Q: The target is a thioesterase from Bacteroidota: MARIKLELPENFSFKTQLTVRVTDLNYGNHMSNDVYLSYMHEARMQYLASLGFSELNLAGASVIMGDTAIVFKKECFYGDELTVEVAAAEFGTRSFDLYYRFSKTLTQELVCEAKTGMVCFDYTERKTVAVPAKFMKLANSSR

The starting design is an 85-residue minibinder: SDDDDYEEAMIVFRYEFKGESYFLVLIQDADGNIKDAKILKSDDLSEIFSYDDEDIKERLIKYFKGEISEEELDNIIEEFREKIS

Co-folded model of the target and the binder:
Amino acid sequence: MARIKLELPENFSFKTQLTVRVTDLNYGNHMSNDVYLSYMHEARMQYLASLGFSELNLAGASVIMGDTAIVFKKECFYGDELTVEVAAAEFGTRSFDLYYRFSKTLTQELVCEAKTGMVCFDYTERKTVAVPAKFMKLANSSR
Amino acid sequence: SDDDDYEEAMIVFRYEFKGESYFLVLIQDADGNIKDAKILKSDDLSEIFSYDDEDIKERLIKYFKGEISEEELDNIIEEFREKIS
Repeated sequence: MARIKLELPENFSFKTQLTVRVTDLNYGNHMSNDVYLSYMHEARMQYLASLGFSELNLAGASVIMGDTAIVFKKECFYGDELTVEVAAAEFGTRSFDLYYRFSKTLTQELVCEAKTGMVCFDYTERKTVAVPAKFMKLANSSR
Repeated sequence: SDDDDYEEAMIVFRYEFKGESYFLVLIQDADGNIKDAKILKSDDLSEIFSYDDEDIKERLIKYFKGEISEEELDNIIEEFREKIS
């Protein structure tokens, strides 16, 4: 498998803050890699809500995660506050990418860069569907 | 150390098997070598069921290298299901 490379958007319109908790640490007193998946999920939910959507209701469709890539830059420790920036990009017919940038809030050190491949889905028909135009318009205007 | 020179990455693929969602996880070093691989059982990564198994790890690594087929991946998933049931 080829080496993973992420090219993040220059501008992120949405950001939120998350604090590293003791339950998020592995042996060795730093944040475990798997916890980033949970933090990304929380940040994604907040991003969608900021535009008036949710994973179950993205302007009449739903959205699911198809794949994820996370590139770790620095360790995080208990009590670190992280700023998480989220942006949508790479719109396809039935899919789009969400990009995530994690930095330590106090120092602005880059901690992690990530991407989720999101697929628009109809749970009733159990089929992929087109990315709703309303979502795409709002996401693009915030870039 | 310079973060740009020594990046590890985690890559996760959703895989549907017998109506259930699984996530295939691999850890890649900066050169693209696969250091680790595992299966997680979850619907949305909010509740995760896992099982560490060296045989499953080695076979998953072969799958990601293209050395075994998707049919063998299905066998690996079935074995994982039995171990977490």

How does it sit?

A: Its first strand pairs with the target's through backbone hydrogen bonds to Gly66, Thr68, Ile70 and Phe72, while its second strand meets the target's N-terminus. All structures and outcomes here are computed predictions, unconfirmed by experiment.

Q: What does mutating the binder's methionine 10 to asparagine do?

A: Met10, on the first strand, nestles among target Asn33, Asp34, Leu37, Ile70 and Phe72. The mutation is predicted to weaken binding. Asparagine keeps only the backbone bond and Phe72 contact, probably being too short and polar for this largely hydrophobic patch.

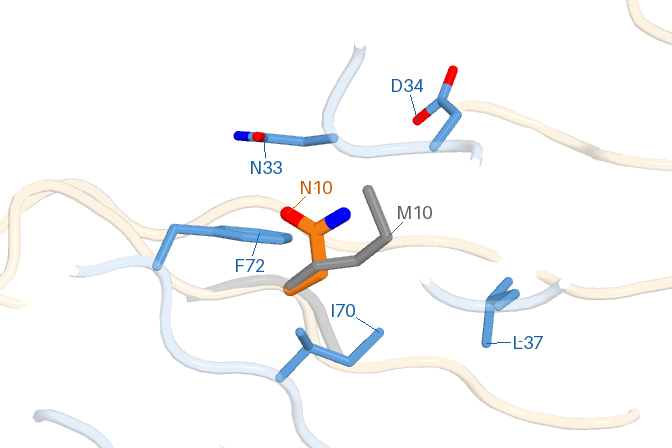
Methionine 10 (gray) to asparagine (orange), with target residues including Leu37 and Phe72 in blue. In every panel, a dashed line is a polar contact in that particular model; a bond that most other predictions lack is treated as absent in the text.

Q: And phenylalanine 13 to asparagine?

A: Phe13, on the same strand, touches target Met1. The score is about level. Asparagine merely grazes target Asp67, so the ring seems dispensable.

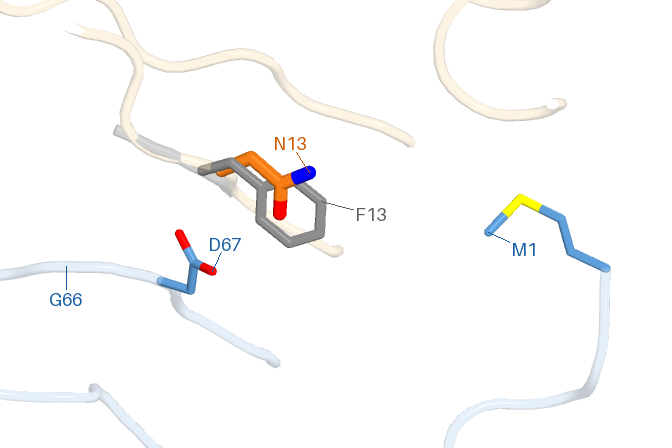
Phenylalanine 13 to asparagine, near target Met1, Gly66 and Asp67.

Q: Glutamate 58 to lysine?

A: Glu58, in the first helix, has no lasting target partner. Predicted binding is essentially unchanged. Lysine finds none either, which may explain why charge reversal is tolerated.

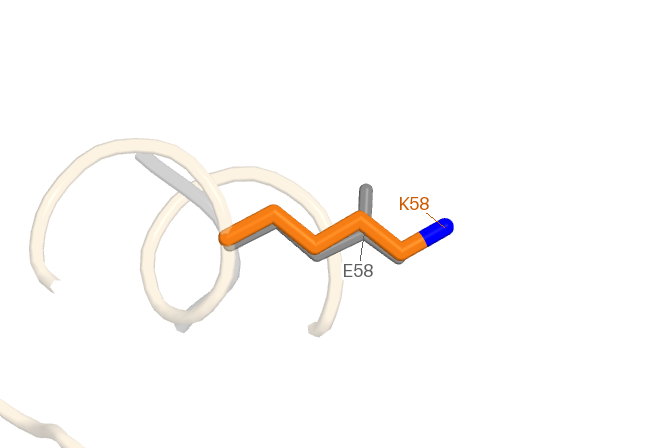
Glutamate 58 to lysine, with no target residue nearby.

Q: Glutamine 28 to tryptophan?

A: Gln28, on the second strand, hydrogen-bonds to the backbone of target Ala2 and Ile4 and touches Arg3. The modelled interaction gets weaker. Tryptophan rests against Ile4, which apparently cannot make up for the lost bonds.

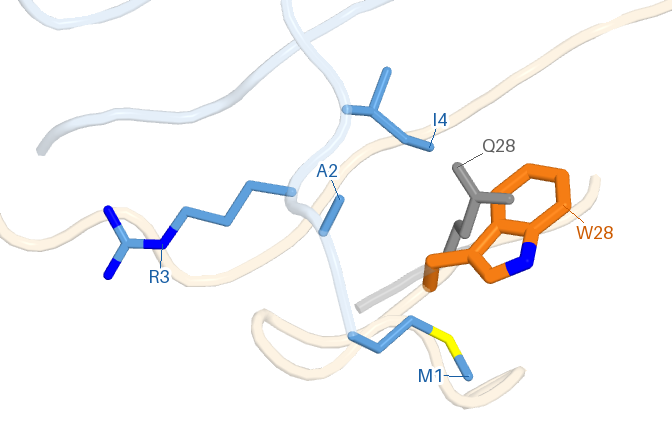
Glutamine 28 to tryptophan, beside target Met1 through Ile4.

Q: Alanine 30 to lysine?

A: Ala30, in a loop, just brushes target Arg3. The mutation is expected to help, and this design becomes the running best. Lys30 gains a hydrogen bond with Arg3 involving backbone, so loop positioning may matter more than charge.

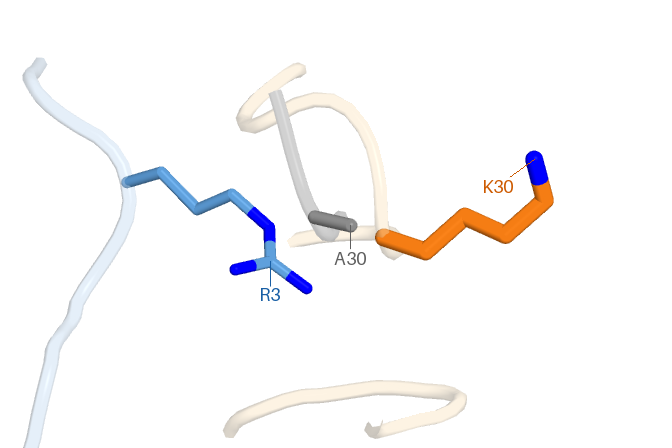
Alanine 30 to lysine, beside target Arg3.

Q: What about valine 12 to alanine, leucine 45 to proline and isoleucine 48 to tyrosine together?

A: Val12 contacts target Leu37 and Thr68. In a loop, Leu45 contacts target Leu37 and Met65, while Ile48 has no regular partner. The design is superior by the score, and all three carry forward. Ala12 keeps only its backbone bond to Thr68, and neither Pro45 nor Tyr48 engages consistently here. The contacts don't explain the gain, and no single mutation can be credited.

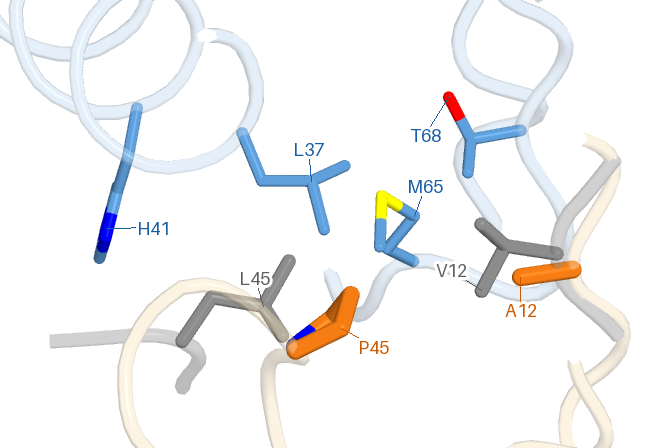
Valine 12 to alanine and leucine 45 to proline, with target Leu37, Met65 and Thr68.

Q: Glutamate 8 to leucine?

A: Glu8 hydrogen-bonds to target Asn33 and pairs with the backbone of target Phe72. The predicted effect is neutral. Leucine retains just the pairing, suggesting the Asn33 bond adds little.

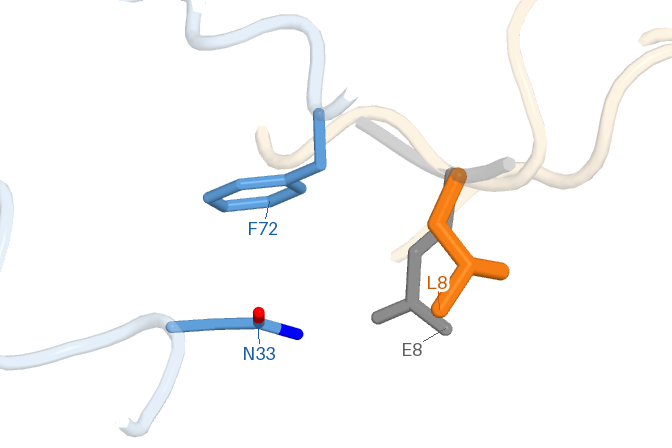
Glutamate 8 to leucine, near target Asn33 and Phe72.

Q: Isoleucine 11 to glutamine?

A: Ile11 leans on target Ile4. The modelled interaction holds steady. Glutamine reaches target Ile4 and Ala69, apparently an adequate substitute, but the running best keeps isoleucine.

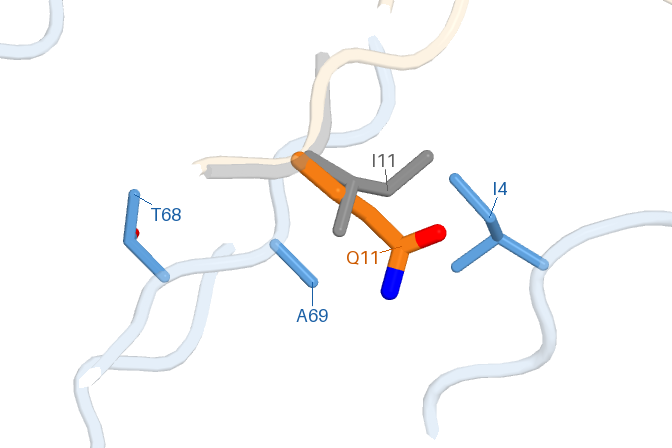
Isoleucine 11 to glutamine, with target Ile4, Thr68 and Ala69.

Q: Isoleucine 77 to valine?

A: Ile77 lies in the second helix, off the interface. The score hardly moves, presumably because valine is equally remote.

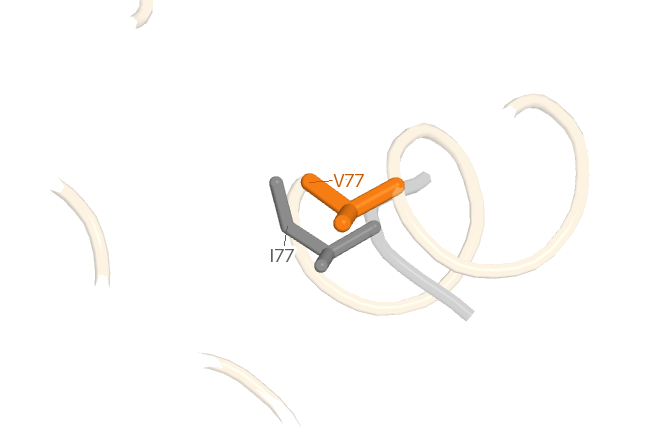
Isoleucine 77 to valine, with no target residue in range.

Q: Arginine 14 to serine?

A: Arg14 lies against target Ile64 and Gly66 and bonds to the backbone of Met65 and Gly66. This is expected to hurt. Serine holds Gly66 but loses Ile64 and Met65, probably for lack of reach.

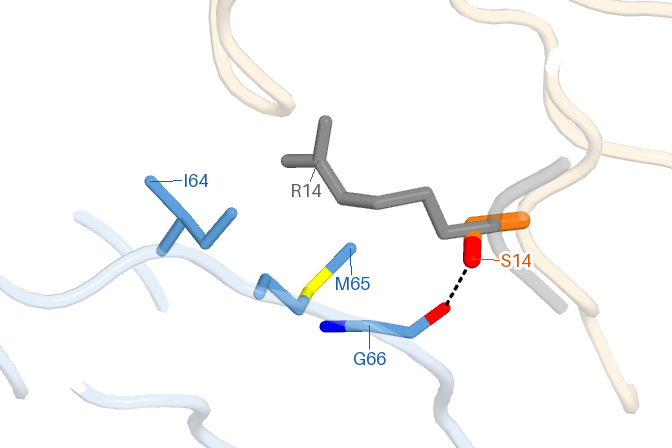
Arginine 14 to serine, beside target Ile64, Met65 and Gly66.

Q: Glutamate 8 to aspartate, phenylalanine 13 to tryptophan and arginine 14 to lysine?

A: Glu8 and Arg14 sit as just described, and Phe13 skims target Gly66 and Asp67. The design roughly ties with the running best, which stays. Asp8 loses target Asn33, and Trp13 makes only glancing contact. Lys14 loses target Ile64 but keeps the Met65 bond, so a long, basic side chain may suffice.

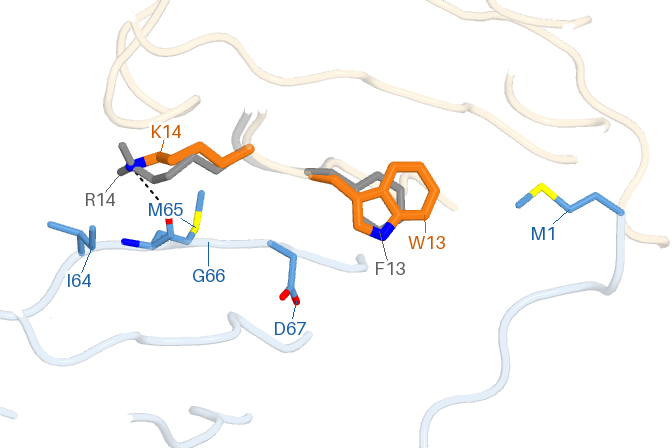
Arginine 14 to lysine and phenylalanine 13 to tryptophan, with target Met1 and Ile64 through Asp67.

Q: Leucine 26 to tyrosine?

A: Leu26, on the second strand, touches target Met1. The mutation is predicted to strengthen binding and joins the running best. Tyrosine still meets Met1, perhaps offering its flexible side chain a broader surface. Binder Glu8 and Phe13 also settle against target Phe72 and Asp67, respectively.

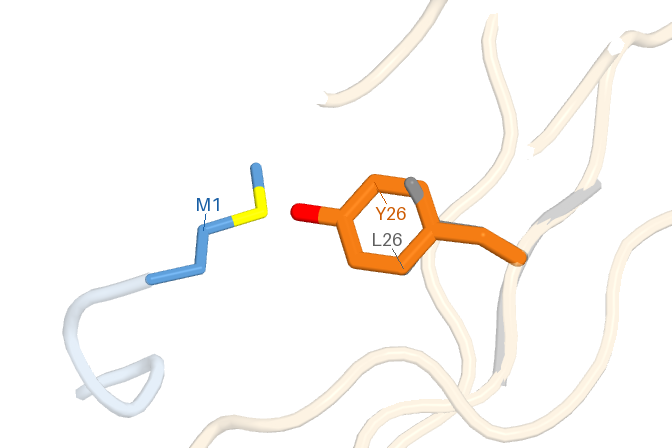
Leucine 26 to tyrosine, beside target Met1.

Q: Alanine 9 to leucine?

A: Ala9, within the paired strand, faces target Val71. The modelled interaction gets much weaker. Leucine adds contact with target Ile4, but binder Tyr6, Glu8 and Met10 lose some packing, suggesting that its bulk displaces the strand.

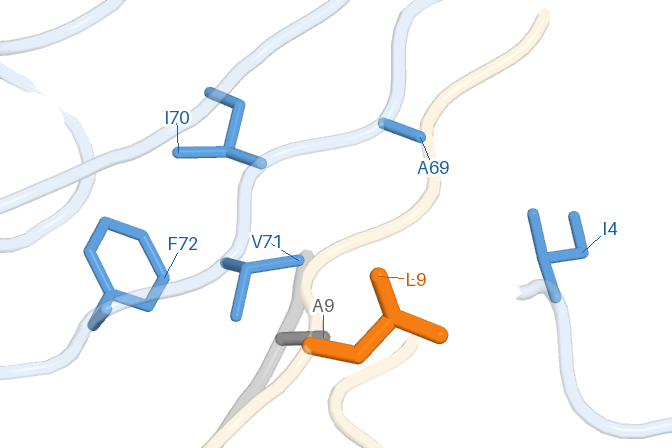
Alanine 9 to leucine, with target Ile4 and Ala69 through Phe72.

Q: Aspartate 4 to serine, tyrosine 6 to leucine and phenylalanine 23 to tryptophan?

A: In the binder's opening loop, Asp4 bonds with target Arg3 and touches Lys5, while Tyr6 lies against target Arg3, Ile4 and Val71, bonding to Ile4's backbone. Phe23 meets target Met65. The set is predicted to destabilize the complex greatly. Ser4 and Leu6 only graze the target around Lys73, although Trp23 spreads across target Met65 to Asp67. Losing the loop's hold is a plausible cause, though it isn't isolated.

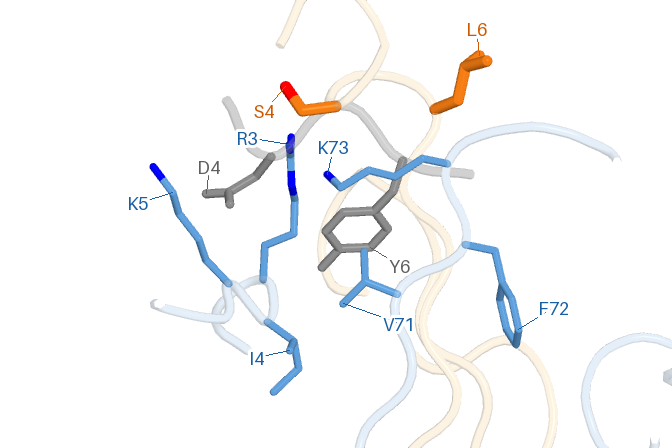
Tyrosine 6 to leucine and aspartate 4 to serine, with target Arg3 through Lys5 and Val71 through Lys73.

Q: Alanine 12 to glutamine, aspartate 31 to methionine and aspartate 44 to isoleucine?

A: Ala12 pairs with target Thr68. In the loops, Asp31 brushes target Met1 and Arg3, while binder Asp44 touches target His41 and forms a salt bridge with target Arg44. The design is far inferior by the score. Gln12 keeps the pairing and Met31 stays peripheral, but Ile44 disengages. The lost salt bridge may contribute, as may crowding at position 12.

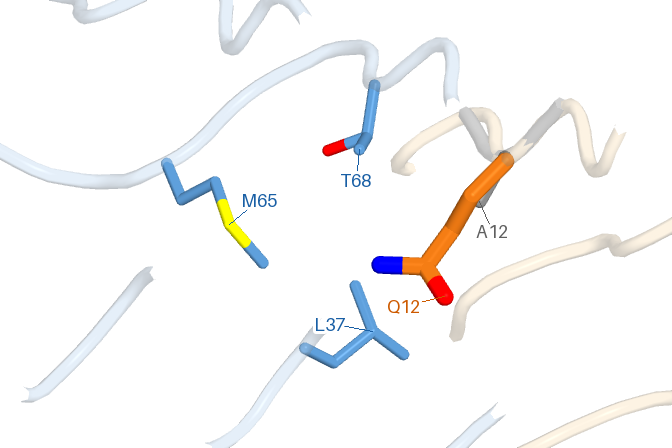
Alanine 12 to glutamine, near target Leu37, Met65 and Thr68.

Q: Methionine 10 to serine, aspartate 44 to phenylalanine and phenylalanine 64 to methionine?

A: Met10 covers its hydrophobic patch, Asp44 makes that salt bridge, and Phe64, in the first helix, skims target Met1. This is expected to hurt badly. Ser10 bonds to target Asn33 but gives up the packing, Phe44 loses the bridge, and Met64 rests on target Met1. Both losses echo earlier designs, though their shares can't be separated.

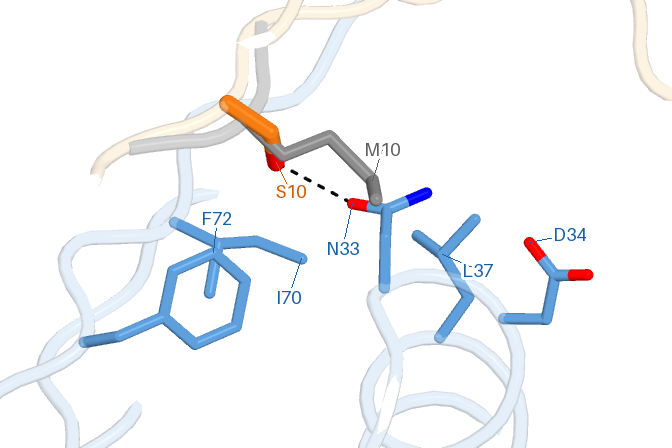
Methionine 10 to serine, with target Asn33, Leu37, Ile70 and Phe72.

Q: Glycine 32 to methionine?

A: Gly32, in a loop, lightly contacts target Met1 and Arg3. The mutation is predicted to weaken binding. Methionine lies against target Ala2 and Arg3, seemingly at the expense of binder Gln28, which loses its Arg3 contact and its bond to target Ile4.

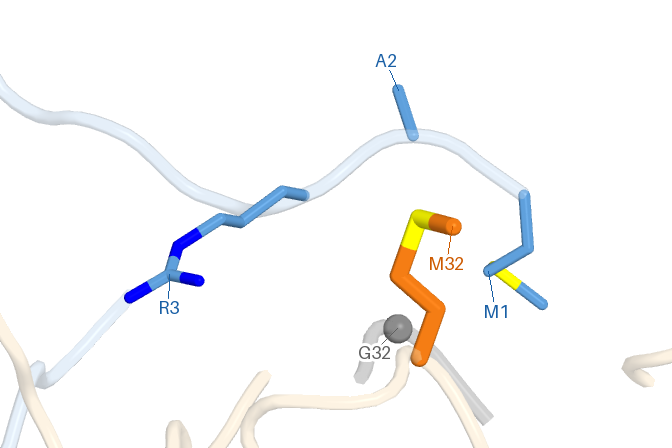
Glycine 32 to methionine, beside target Met1, Ala2 and Arg3.

Q: Proline 45 to alanine?

A: In the current running best, Pro45 sits against target Leu37 and Met65. The mutation is predicted to destabilize the complex. Alanine loses both contacts, and neighbouring Asp44 loses its salt bridge. Proline's rigid ring may help position this loop.

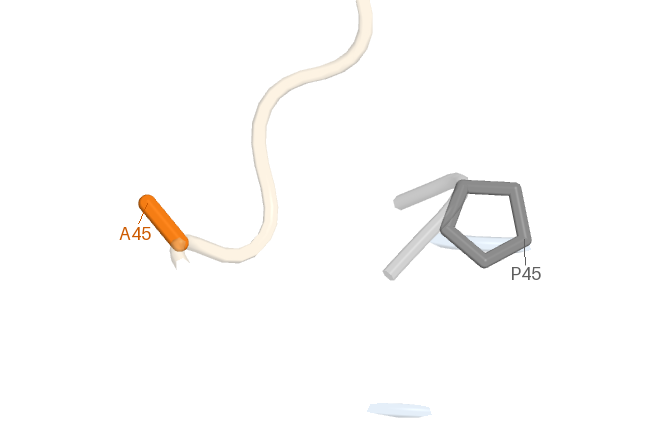
Proline 45 to alanine, with the old binder overlaid on the new pose and no target residue close enough to draw.

Q: Which design is best overall?

A: The one carrying Ala12, Tyr26, Lys30, Pro45 and Tyr48. It is far superior to the start by the score, with a confidently predicted interface: SDDDDYEEAMIAFRYEFKGESYFLVYIQDKDGNIKDAKILKSDDPSEYFSYDDEDIKERLIKYFKGEISEEELDNIIEEFREKIS

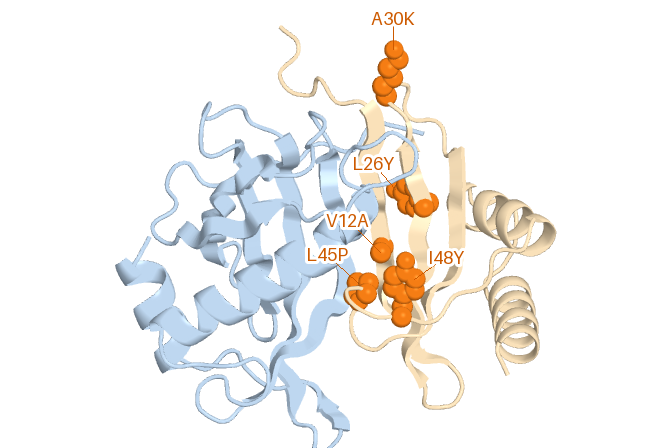
The final complex, with the target pale blue, the binder pale orange and the mutated side chains as orange spheres.

Q: What does this target want from a binder?

A: The predictions favor a strand paired along target Gly66 to Phe72. It carries a small residue at 9, a long hydrophobic one at 10, and a long basic one at 14 that reaches the backbone of target Met65. At the target's N-terminus, they favor the binder's aromatic Tyr26, hydrogen-bonding Gln28 and Lys30, and probably Asp4 and Tyr6. By the target's helix, they favor binder Pro45 and probably an acidic residue at 44. Ala12 and Tyr48 have support only as part of a group.

Binder positions 8, 11, 13, 58 and 77 tolerate the substitutions tried. The predictions argue against bulk at 9 or 32, short polar residues at 10 or 14, and trading Gln28's hydrogen bonds for hydrophobic contact.